User: The target is a bacterial GIY-YIG domain-containing protein, and the binder is a small two-helix protein.
Target sequence: MNSKEIIDELRIRYKSPNNKHLSELLGLSYSTVQKWTNEPKVLTAKQVVSLIDKISSQSVFYAHSYSIQPIVEYYPIDVAESQQGKHRELFDSNLSGNKRQEDIKTYLKNCCGIYIFYDSRGEALYIGKAKEQNLWDEMKNAFNRDRQTQKIKSVSHPYTGTGFKPAFESPRKIEKTNLQLADMASYFSAYEVEEDMINNVEALLVRVFANNILNVKMEKFVE
Starting binder sequence: GPSNEELRRILDKYDPENRKLYDRFKRRLERRGGSKRAEYYIYILSFALDLIEEAREYLDSQD

Computed backbone of the complex, before any changes:
């Protein structure tokens, strides 16, 4: 390939409108890029390797810039029962016509990364990762996990089927169950994170929020 | 300027780095389908990998 063919290909791939934009993007002198375009030549091995160095460096920079991507932040939880009643969901995933919630679920089922649950005041309660499993299913597991050392009274007004009865006629139901994040969490955030960074990002967040969260294990930083 | 051995060493540094990134963005594209950001970097990285291959072939021809 001659120098002009290389520059033309780079402009296409980087979607650069002109040689000045491309030169700034790759850290090449504008005069060099202009000369290579206007006076096509076969580049030496040294010049090709130098160009590879600049392309690689720019690609690493942009990969790092996109290694953590917010999906949703402080999204309100509207606790719902699953169709079989076996677990609770972050929102009713079976509600037809809620396109936004369906899209959020689909997005989360296709991503790995980090999630955070918050209480009604917006304080972080729990930080977790989804590395081998997608974010939606990992969050569902965390949302429903029994926290065996913690019990909560579940209090509800009885369903009568045909109408309301005051509590003095139909006493409340009281059950003692294990605490779940589904009992406390009001908002969640989810971040798509590159696989190599998931453990380190989780470890950082757990350490930063140590006094506010229910995490039992503090993750160690890894390579 | 740098010797052919120095040039080979530079290529040996960037080949695995660019392949690792390429594979990551490819996996992300396969999970999401149609991700423009992943497509963009796959497209750039494939050209970098092509240039590395051409440079290696040239250097190997100097033996």
């Amino acid at each position: 390939m001659n120098s002009k063919e290389i520059i033309d290909e780079l402009r296409i791939r980087y979607k650069s409108p002109n040689n000045k934009h491309l030169s700034e993007l790759l850290g090449l002198s504008y005069s060099t890029v202009q000369k290579w375009t206007n006076e096509p030549k076969v580049l030496t091995a040294k010049q090709v390797v130098s160009l590879i160095d600049k392309i690689s460096s720019q690609s690493v920079f942009y990969a790092h810039s996109y290694s953590i991507q917010p999906i949703v932040e402080y999204y309100p939880i509207d606790v719902a029962e699953s169709q079989q009643g076996k677990h609770r969901e972050l929102f009713d995933s079976n509600l037809s016509g809620n396109k936004r919630q369906e899209d959020i679920k689909t997005y989360l089922k296709n991503c790995c990364g980090i999630y955070i649950f918050y209480d009604s005041r917006g304080e972080a309660l729990y930080i977790g990762k989804a590395k081998e499993q997608n974010l939606w299913d990992e969050m569902k597991n965390a949302f429903n996990r029994d926290r065996q050392t913690q019990k909560i009274k579940s209090v509800s007004h009885p369903y009568t089927g045909t109408g309301f009865k005051p509590a003095f006629e139909s006493p409340r139901k009281i059950e003692k169950t294990n605490l779940q994040l589904a009992d406390m969490a009001s908002y969640f955030s989810a971040y798509e994170v590159e696989e190599d960074m998931i453990n380190n990002v989780e470890a950082l967040l757990v350490r930063v929020f140590a006094n506010n969260i229910l995490n039992v294990k503090m993750e160690k930083f890894v390579e | 300027g740098p010797s052919n051995e120095e040039l080979r060493r530079i290529l040996d540094k960037y080949d695995p780095e660019n392949r690792k990134l390429y594979d990551r963005f490819k996996r992300r594209l396969e999970r999401r389908g149609g991700s423009k950001r992943a497509e963009y970097y796959i497209y750039i990285l494939s050209f970098a990998l092509d240039l590395i291959e051409e440079a290696r072939e040239y250097l190997d021809s100097q033996d």
Structures and outcomes here are all computed: each result is a predicted change in binding, not a measured one. Each variant is compared with the parent, the best design so far. Take Y43E/L51Y first. Both residues are on the binder's helix 2: Y43 rests on the target's R13 and makes a backbone hydrogen bond to it, while L51 sits against the target's I52. Is this variant expected to keep, gain or lose binding?

Model: It is likely to lose binding, so the parent stays. The model finds no clear placement for either new side chain, so there are no new contacts to read. One plausible reason is that tyrosine, bulkier than leucine and carrying a hydroxyl, suits the greasy spot by I52 less well. Y43E could equally be at fault.

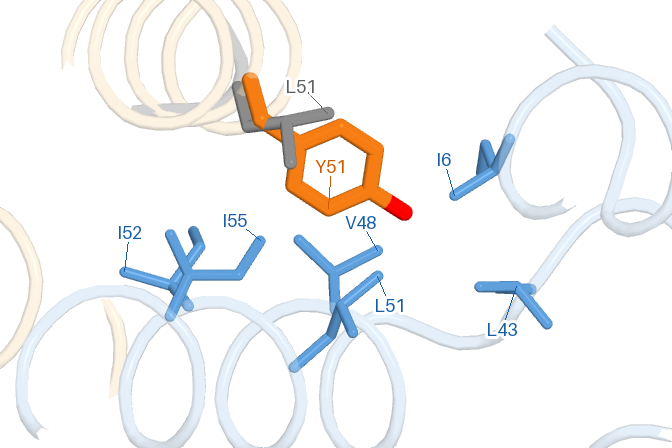
Close-up of L51Y, with the old side chain gray, the new one orange and the target's I6, L43, V48, L51, I52 and I55 blue. The close-ups each come from a single predicted structure, whose polar contacts are dashed; a bond that most other predictions lack is treated as absent in the text.

User: Real talk, is L45Q predicted to be bad news for binding? L45, on helix 2, only grazes the target's S59.

Model: No, it's neutral news: predicted binding is about the same, and the parent stays. Q45 now hydrogen-bonds to S59, and the binder's F25 also reaches S59. Against that, the binder's Y14 loses its contact with S56, and K20 loses its salt bridge with D196. These gains and losses may roughly cancel.

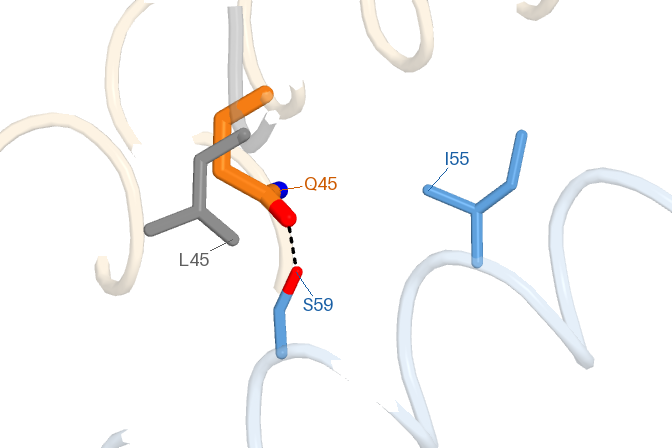
Close-up of L45Q beside the target's I55 and S59.

User: Give a predicted verdict on F25N/L51R: tighter, looser or same binding? On helix 1, F25 lies against the target's A63. On helix 2, L51 is still against I52.

Model: Looser, by prediction, and the parent stays. Neither N25 nor R51 gets a dependable position in the model. Both mutations swap a greasy side chain for a polar or charged one where the target offers alanine or isoleucine, which probably costs binding. The pair can't show which swap matters more.

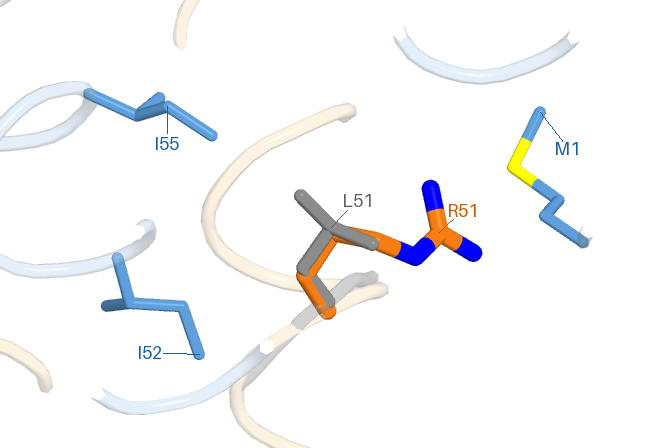
Close-up of L51R near the target's M1, I52 and I55.

User: Evaluate Y14R/Y41M: better binder, worse binder or equivalent, as modelled? Y14, on helix 1, touches the target's I52, D53 and S56 and hydrogen-bonds to D53. Y41, on helix 2, rests on the target's Y62.

Model: Better binder, by a large predicted margin, and this variant becomes the parent. R14 forms a salt bridge with D53, keeps touching S56 and adds a hydrogen bond to S57, though it gives up I52. M41 still covers Y62. Elsewhere, the binder's E17 gains V60 and R32 gains N110, while K20 loses its salt bridge with D196 and I44 loses R13. Positive arginine beside negative D53 is a plausible part of the gain, but Y41M arrived with it and may deserve some or all of the credit.

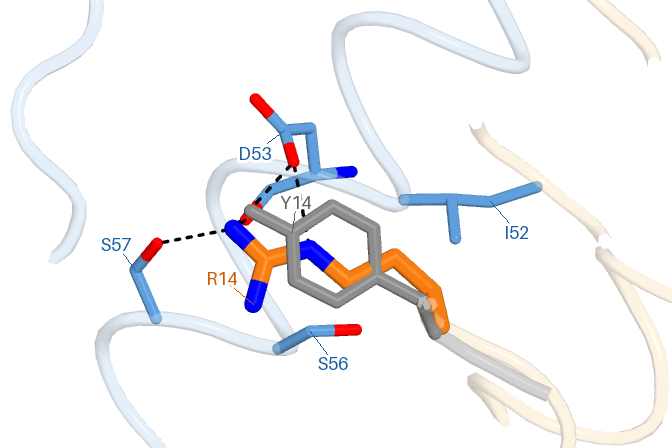
Close-up of Y14R with the target's I52, D53, S56 and S57.

User: Identify the predicted impact of M41Y/L51W on binding strength. M41 rests on the target's Y62, and L51 on I52. M41Y restores the starting residue.

Model: Predicted binding strength decreases, and by a lot. The parent stays. The model commits to no position for either side chain. Tryptophan is much larger than leucine and may be too big for the space by I52. Still, the return to tyrosine at 41 could also contribute.

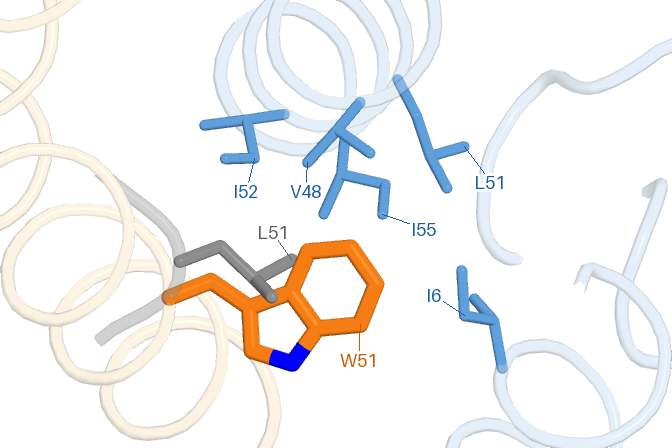
Close-up of L51W among the target's I6, V48, L51, I52 and I55.

User: Is it correct to say that the I44T variant is predicted to outperform the parent in binding the target? I44, on helix 2, sits against the target's Y14.

Model: Correct; it is predicted to bind better, and it becomes the parent. T44 keeps Y14 and also touches R13. Threonine is smaller and more polar than isoleucine, which may suit a spot shared by a charged arginine and a tyrosine. This mutation was made alone, so the predicted gain belongs to it.

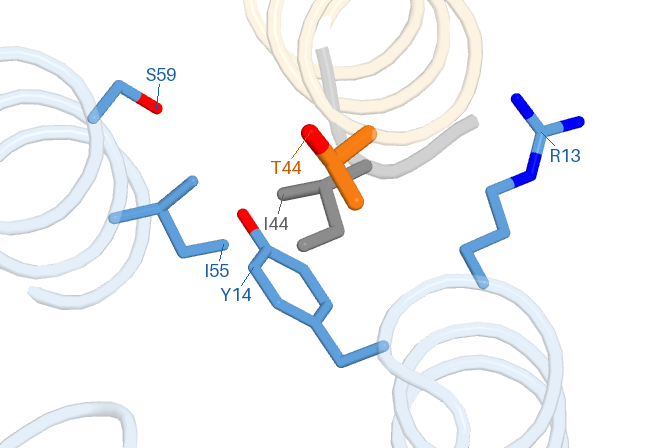
Close-up of I44T with the target's R13, Y14, I55 and S59.

User: I'd like to know whether L51N/A55D is expected to keep, gain or lose binding. Both sit on helix 2: L51 against the target's I52, and A55 just brushing V48, V49 and I52.

Model: It is likely to lose binding, heavily, so the parent stays. The model gives no reliable placement for N51 or D55. The target residues here are all greasy, so a polar amide and a negative charge are both probably unwelcome. Their separate shares are unknown.

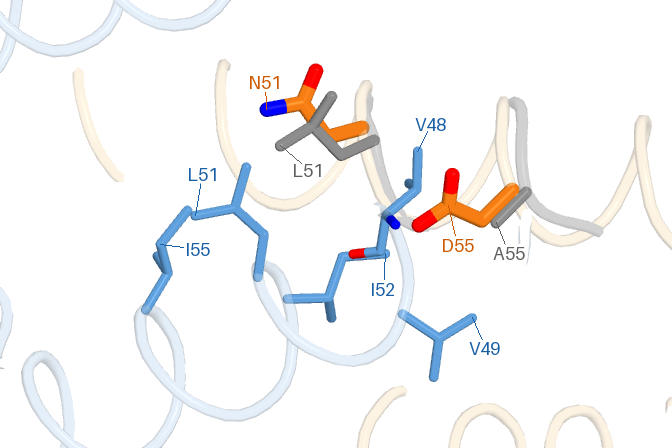
Close-up of L51N and A55D, the variant laid onto the earlier design's pose, with the target's V48, V49, L51, I52 and I55.

User: Real talk, is R37Q predicted to be bad news for binding? R37 is on helix 2 and lies against the target's Y66.

Model: No, it's neutral news: binding is predicted to be about the same. The parent stays, with R37. Q37 still lies against Y66, so the main contact seems not to need the positive charge.

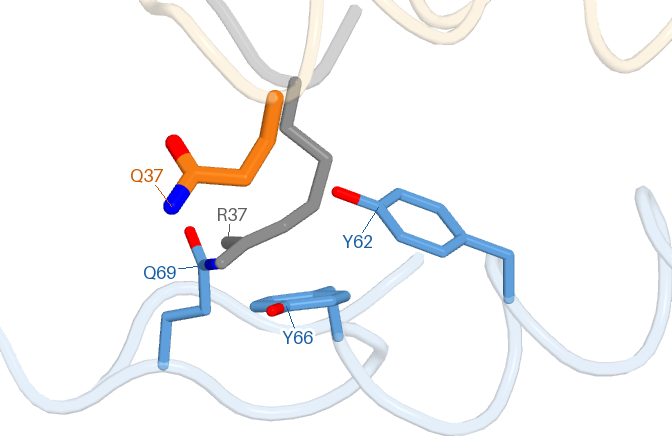
Close-up of R37Q by the target's Y62, Y66 and Q69.

User: Give a predicted verdict on R14T/L21T: tighter, looser or same binding? Both are on helix 1. R14 has a salt bridge with the target's D53 and a hydrogen bond to that residue's backbone, hydrogen-bonds to S57 and touches S56. L21 sits against S59 and V60.

Model: Much looser, by prediction, and the parent stays. Neither threonine is placed with any certainty. T21 offers less greasy surface than leucine beside V60, which is a likely cost. The loss of R14's contacts may add to it, but the pair leaves that open.

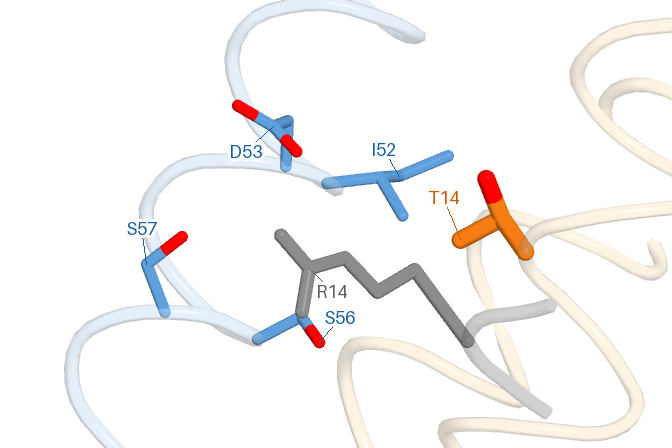
Close-up of R14T near the target's I52, D53, S56 and S57.

User: Evaluate E17Q/L45E: better binder, worse binder or equivalent, as modelled? E17, on helix 1, touches the target's V60. L45, on helix 2, barely meets S59.

Model: Worse binder, by a large predicted margin. The parent stays. Neither new side chain has a trustworthy position. Uncharged glutamine at 45 was predicted to be neutral in the starting design, so the negative charge of E45 is a reasonable suspect. E17Q isn't cleared by this variant, though.

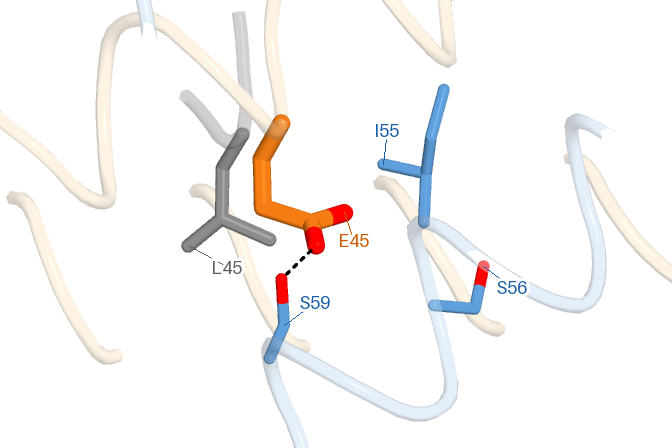
Close-up of L45E near the target's I55, S56 and S59.

User: Identify the predicted impact of R14H on binding strength. R14 still has its salt bridge and backbone hydrogen bond with the target's D53, its hydrogen bond to S57 and its contact with S56.

Model: Predicted binding strength decreases sharply, and the parent stays. H14 keeps a hydrogen bond to D53 and touches D53 and S56, but the salt bridge and the bond to S57 are gone. Among other binder residues, E17 loses V60, L21 loses S59 and R32 loses a salt bridge with E192. N18 gains S56, R32 gains C112 and S35 gains a hydrogen bond to E192. The lost contacts point the right way, but they don't fully explain so large a drop.

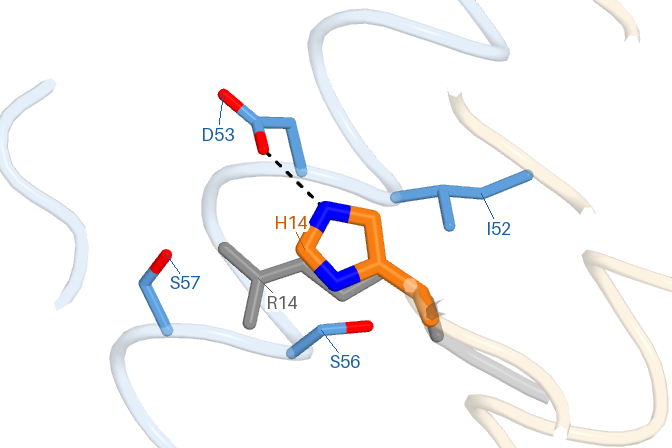
Close-up of R14H with the target's I52, D53, S56 and S57.

User: Is it correct to say that E17Q/R37E is predicted to outperform the parent? E17 touches the target's V60, and R37 lies against Y66.

Model: Incorrect; predicted performance is on par, and the parent stays. Q17 still touches V60, E37 still lies against Y66, and the binder's M41 gains A63. The kept contacts probably explain the lack of change. Since E17Q is tolerated here, suspicion for the earlier E17Q/L45E loss falls more firmly on E45.

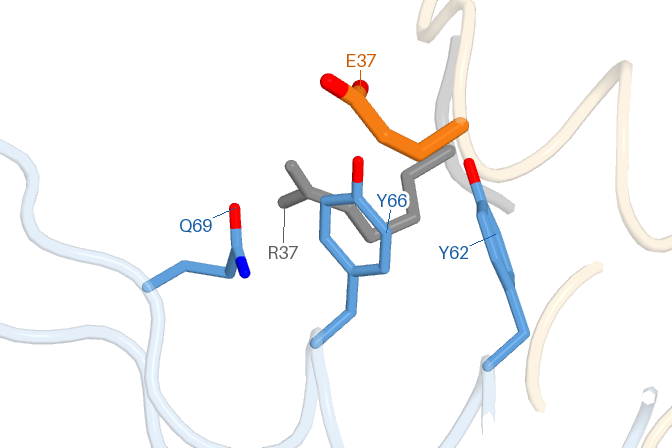
Close-up of R37E by the target's Y62, Y66 and Q69.

User: I'd like to know whether Y43S/Y58L is expected to keep, gain or lose binding. Both are on helix 2. Y43 touches the target's R13 and makes a backbone hydrogen bond to it, and Y58 rests on A45.

Model: It is likely to gain binding, and it becomes the parent. S43 keeps the backbone bond to R13 but not the side-chain contact, and L58 still rests on A45. Other binder residues shift too: L51 gains I6, A55 gains V48 and L59 gains A45, while L7 loses A45. Two smaller side chains may let the greasy residues nearby settle better against the target. Which mutation matters more is unresolved.

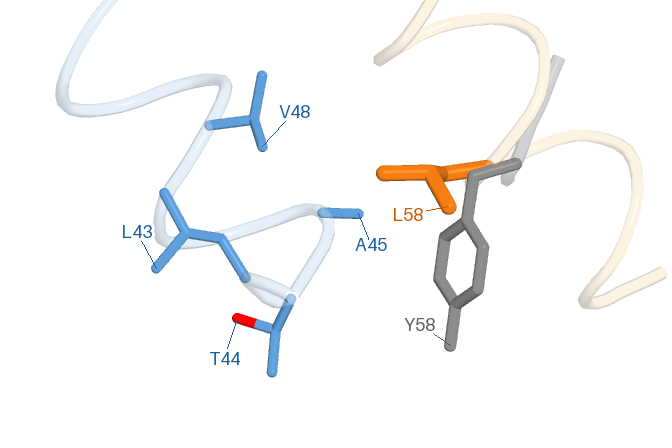
Close-up of Y58L with the target's L43, T44, A45 and V48.

User: Real talk, is L11F predicted to be bad news for binding? L11, on helix 1, sits against the target's V49 and I52.

Model: Yes, predicted binding suffers badly, and the parent stays. F11 touches the same two residues, and the binder's L45 gains S59, but R14 loses its hydrogen bond to S57 and E17 loses V60. Phenylalanine is greasy too, so its larger, flat ring may simply fit less well than leucine.

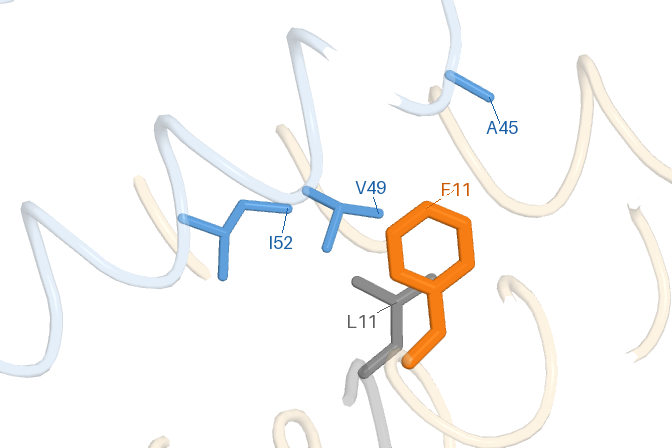
Close-up of L11F with the target's A45, V49 and I52.

User: Give a predicted verdict on R14S/R31V: tighter, looser or same binding? Both are on helix 1. R14 has a salt bridge with the target's D53, a hydrogen bond to S57 and a contact with S56. R31 touches N110.

Model: Tighter, by prediction, and this variant becomes the parent. S14 only skims I52 and S56, and V31 has no steady contact with the target. Elsewhere in the binder, L7 gains A45, L45 gains S59 and L51 gains V48, while L11 loses I52, and both E17 and L21 lose V60. This mixed exchange doesn't clearly explain the gain. It does suggest that the salt bridge with D53 can be given up, at least alongside R31V.

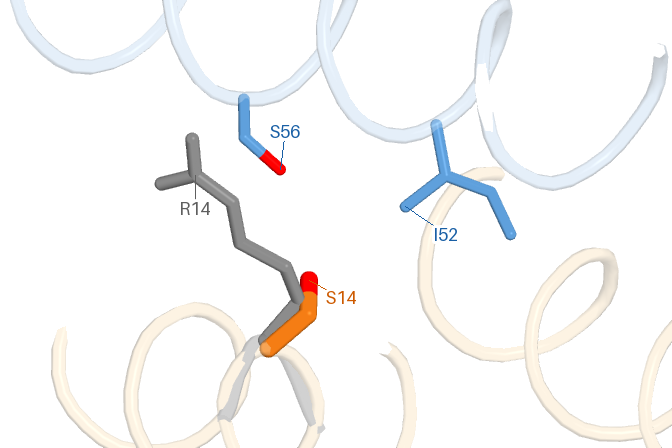
Close-up of R14S, the old binder laid onto the new pose, with the target's I52 and S56.

User: Evaluate L21H/A55V: better binder, worse binder or equivalent, as modelled? L21, on helix 1, rests on the target's S59. A55, on helix 2, rests on V48.

Model: Worse binder, by a large predicted margin, so the parent stays. H21 has only a faint contact with V60. V55 touches M1, A45 and V48, and the binder's E54 gains M1. In exchange, the binder's F25 loses A63, F47 loses M1, and L51 loses the target's own L51. Trading greasy leucine for a more polar ring at 21 is a likely cost. V55 gains contacts, yet it can't be ruled out as a cause.

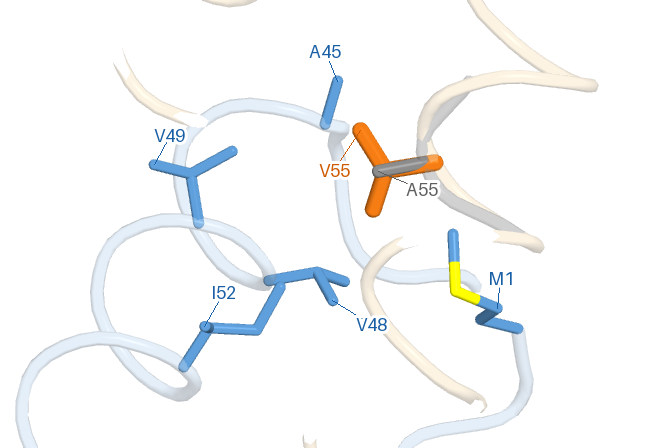
Close-up of A55V, the old binder laid onto the new pose, with the target's M1, A45, V48, V49 and I52.

User: Identify the predicted impact of I10W on binding strength. I10 is on helix 1, against the target's V49.

Model: Predicted binding strength is essentially unaffected, and the parent stays. W10 touches V49, I52 and D53, but the binder's R37 loses a hydrogen bond to the backbone of Y66. The larger side chain reaches more of the target, and that loss may offset the benefit.

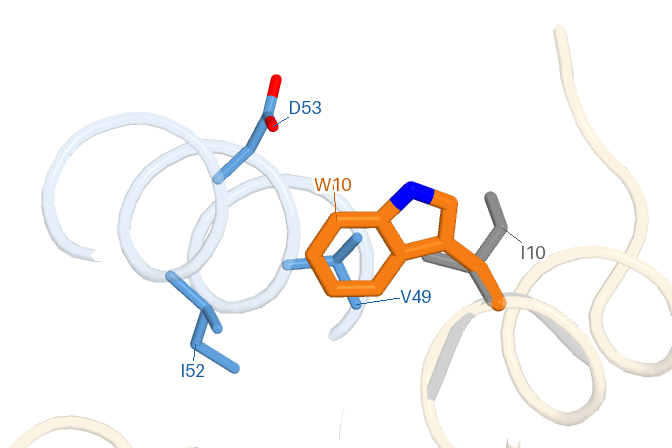
Close-up of I10W, the old binder laid onto the new pose, with the target's V49, I52 and D53.

User: Which design ends up best, and how does it differ from the start?

Model: The R14S/R31V variant is the best overall, and it is predicted to bind far better than the starting design. Relative to the start it carries Y14S, R31V, Y41M, Y43S, I44T and Y58L.
Final binder sequence: GPSNEELRRILDKSDPENRKLYDRFKRRLEVRGGSKRAEYMISTLSFALDLIEEARELLDSQD

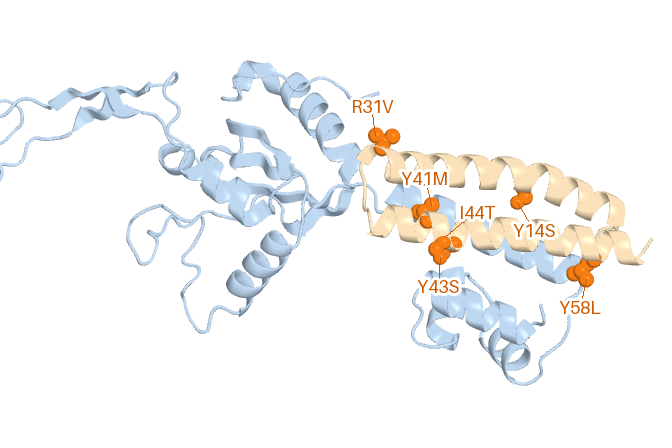
The whole final complex, target pale blue and binder pale orange, with the side chains that differ from the start as orange spheres.

User: So what does this target want from a binder?

Model: The predictions favor a greasy core of modest-sized side chains. The target offers I6, V48, V49, L51 and I52, and the binder meets them with L7, I10, L11, L51, I52 and A55. Leucine at 51 looks worth keeping: tyrosine, arginine, tryptophan and asparagine all came with predicted losses, though always beside a second mutation. Leucine at 11 has firmer support, since phenylalanine alone was predicted to be much worse. Position 10 is more forgiving, as tryptophan neither helped nor hurt.

Next to this core, L21 and F25 cover S59 and A63. Polar replacements at both came with predicted losses, again only in pairs, so greasy side chains are the safer choice. At 55, aspartate and valine each appeared in a much weaker pair, so small alanine is the cautious pick. At 45, leucine or glutamine seems acceptable, but glutamate is best avoided.

Around the target's R13 and Y14, helix 2 does well with small, polar residues. T44 has the clearest support because it was tested alone. S43 keeps the backbone bond to R13, and it came with a gain shared with L58, a greasy residue suited to A45. F47 also spans M1, I6, E9, L10 and R13 in the final model, but no mutation tested it.

At the edge, M41 covers Y62 and came with a large shared gain. R28 and R37 form salt bridges with the acidic residues E192, E194 and D196, so positive charge is sensible there, though glutamine and glutamate at 37 were predicted to be neutral in an earlier parent.

Position 14 calls for restraint. Arginine and serine each arrived in a better pair, threonine in a much worse one, and histidine alone was much worse than arginine. No simple rule about charge or size fits all four, so a salt bridge to D53 is best treated as optional.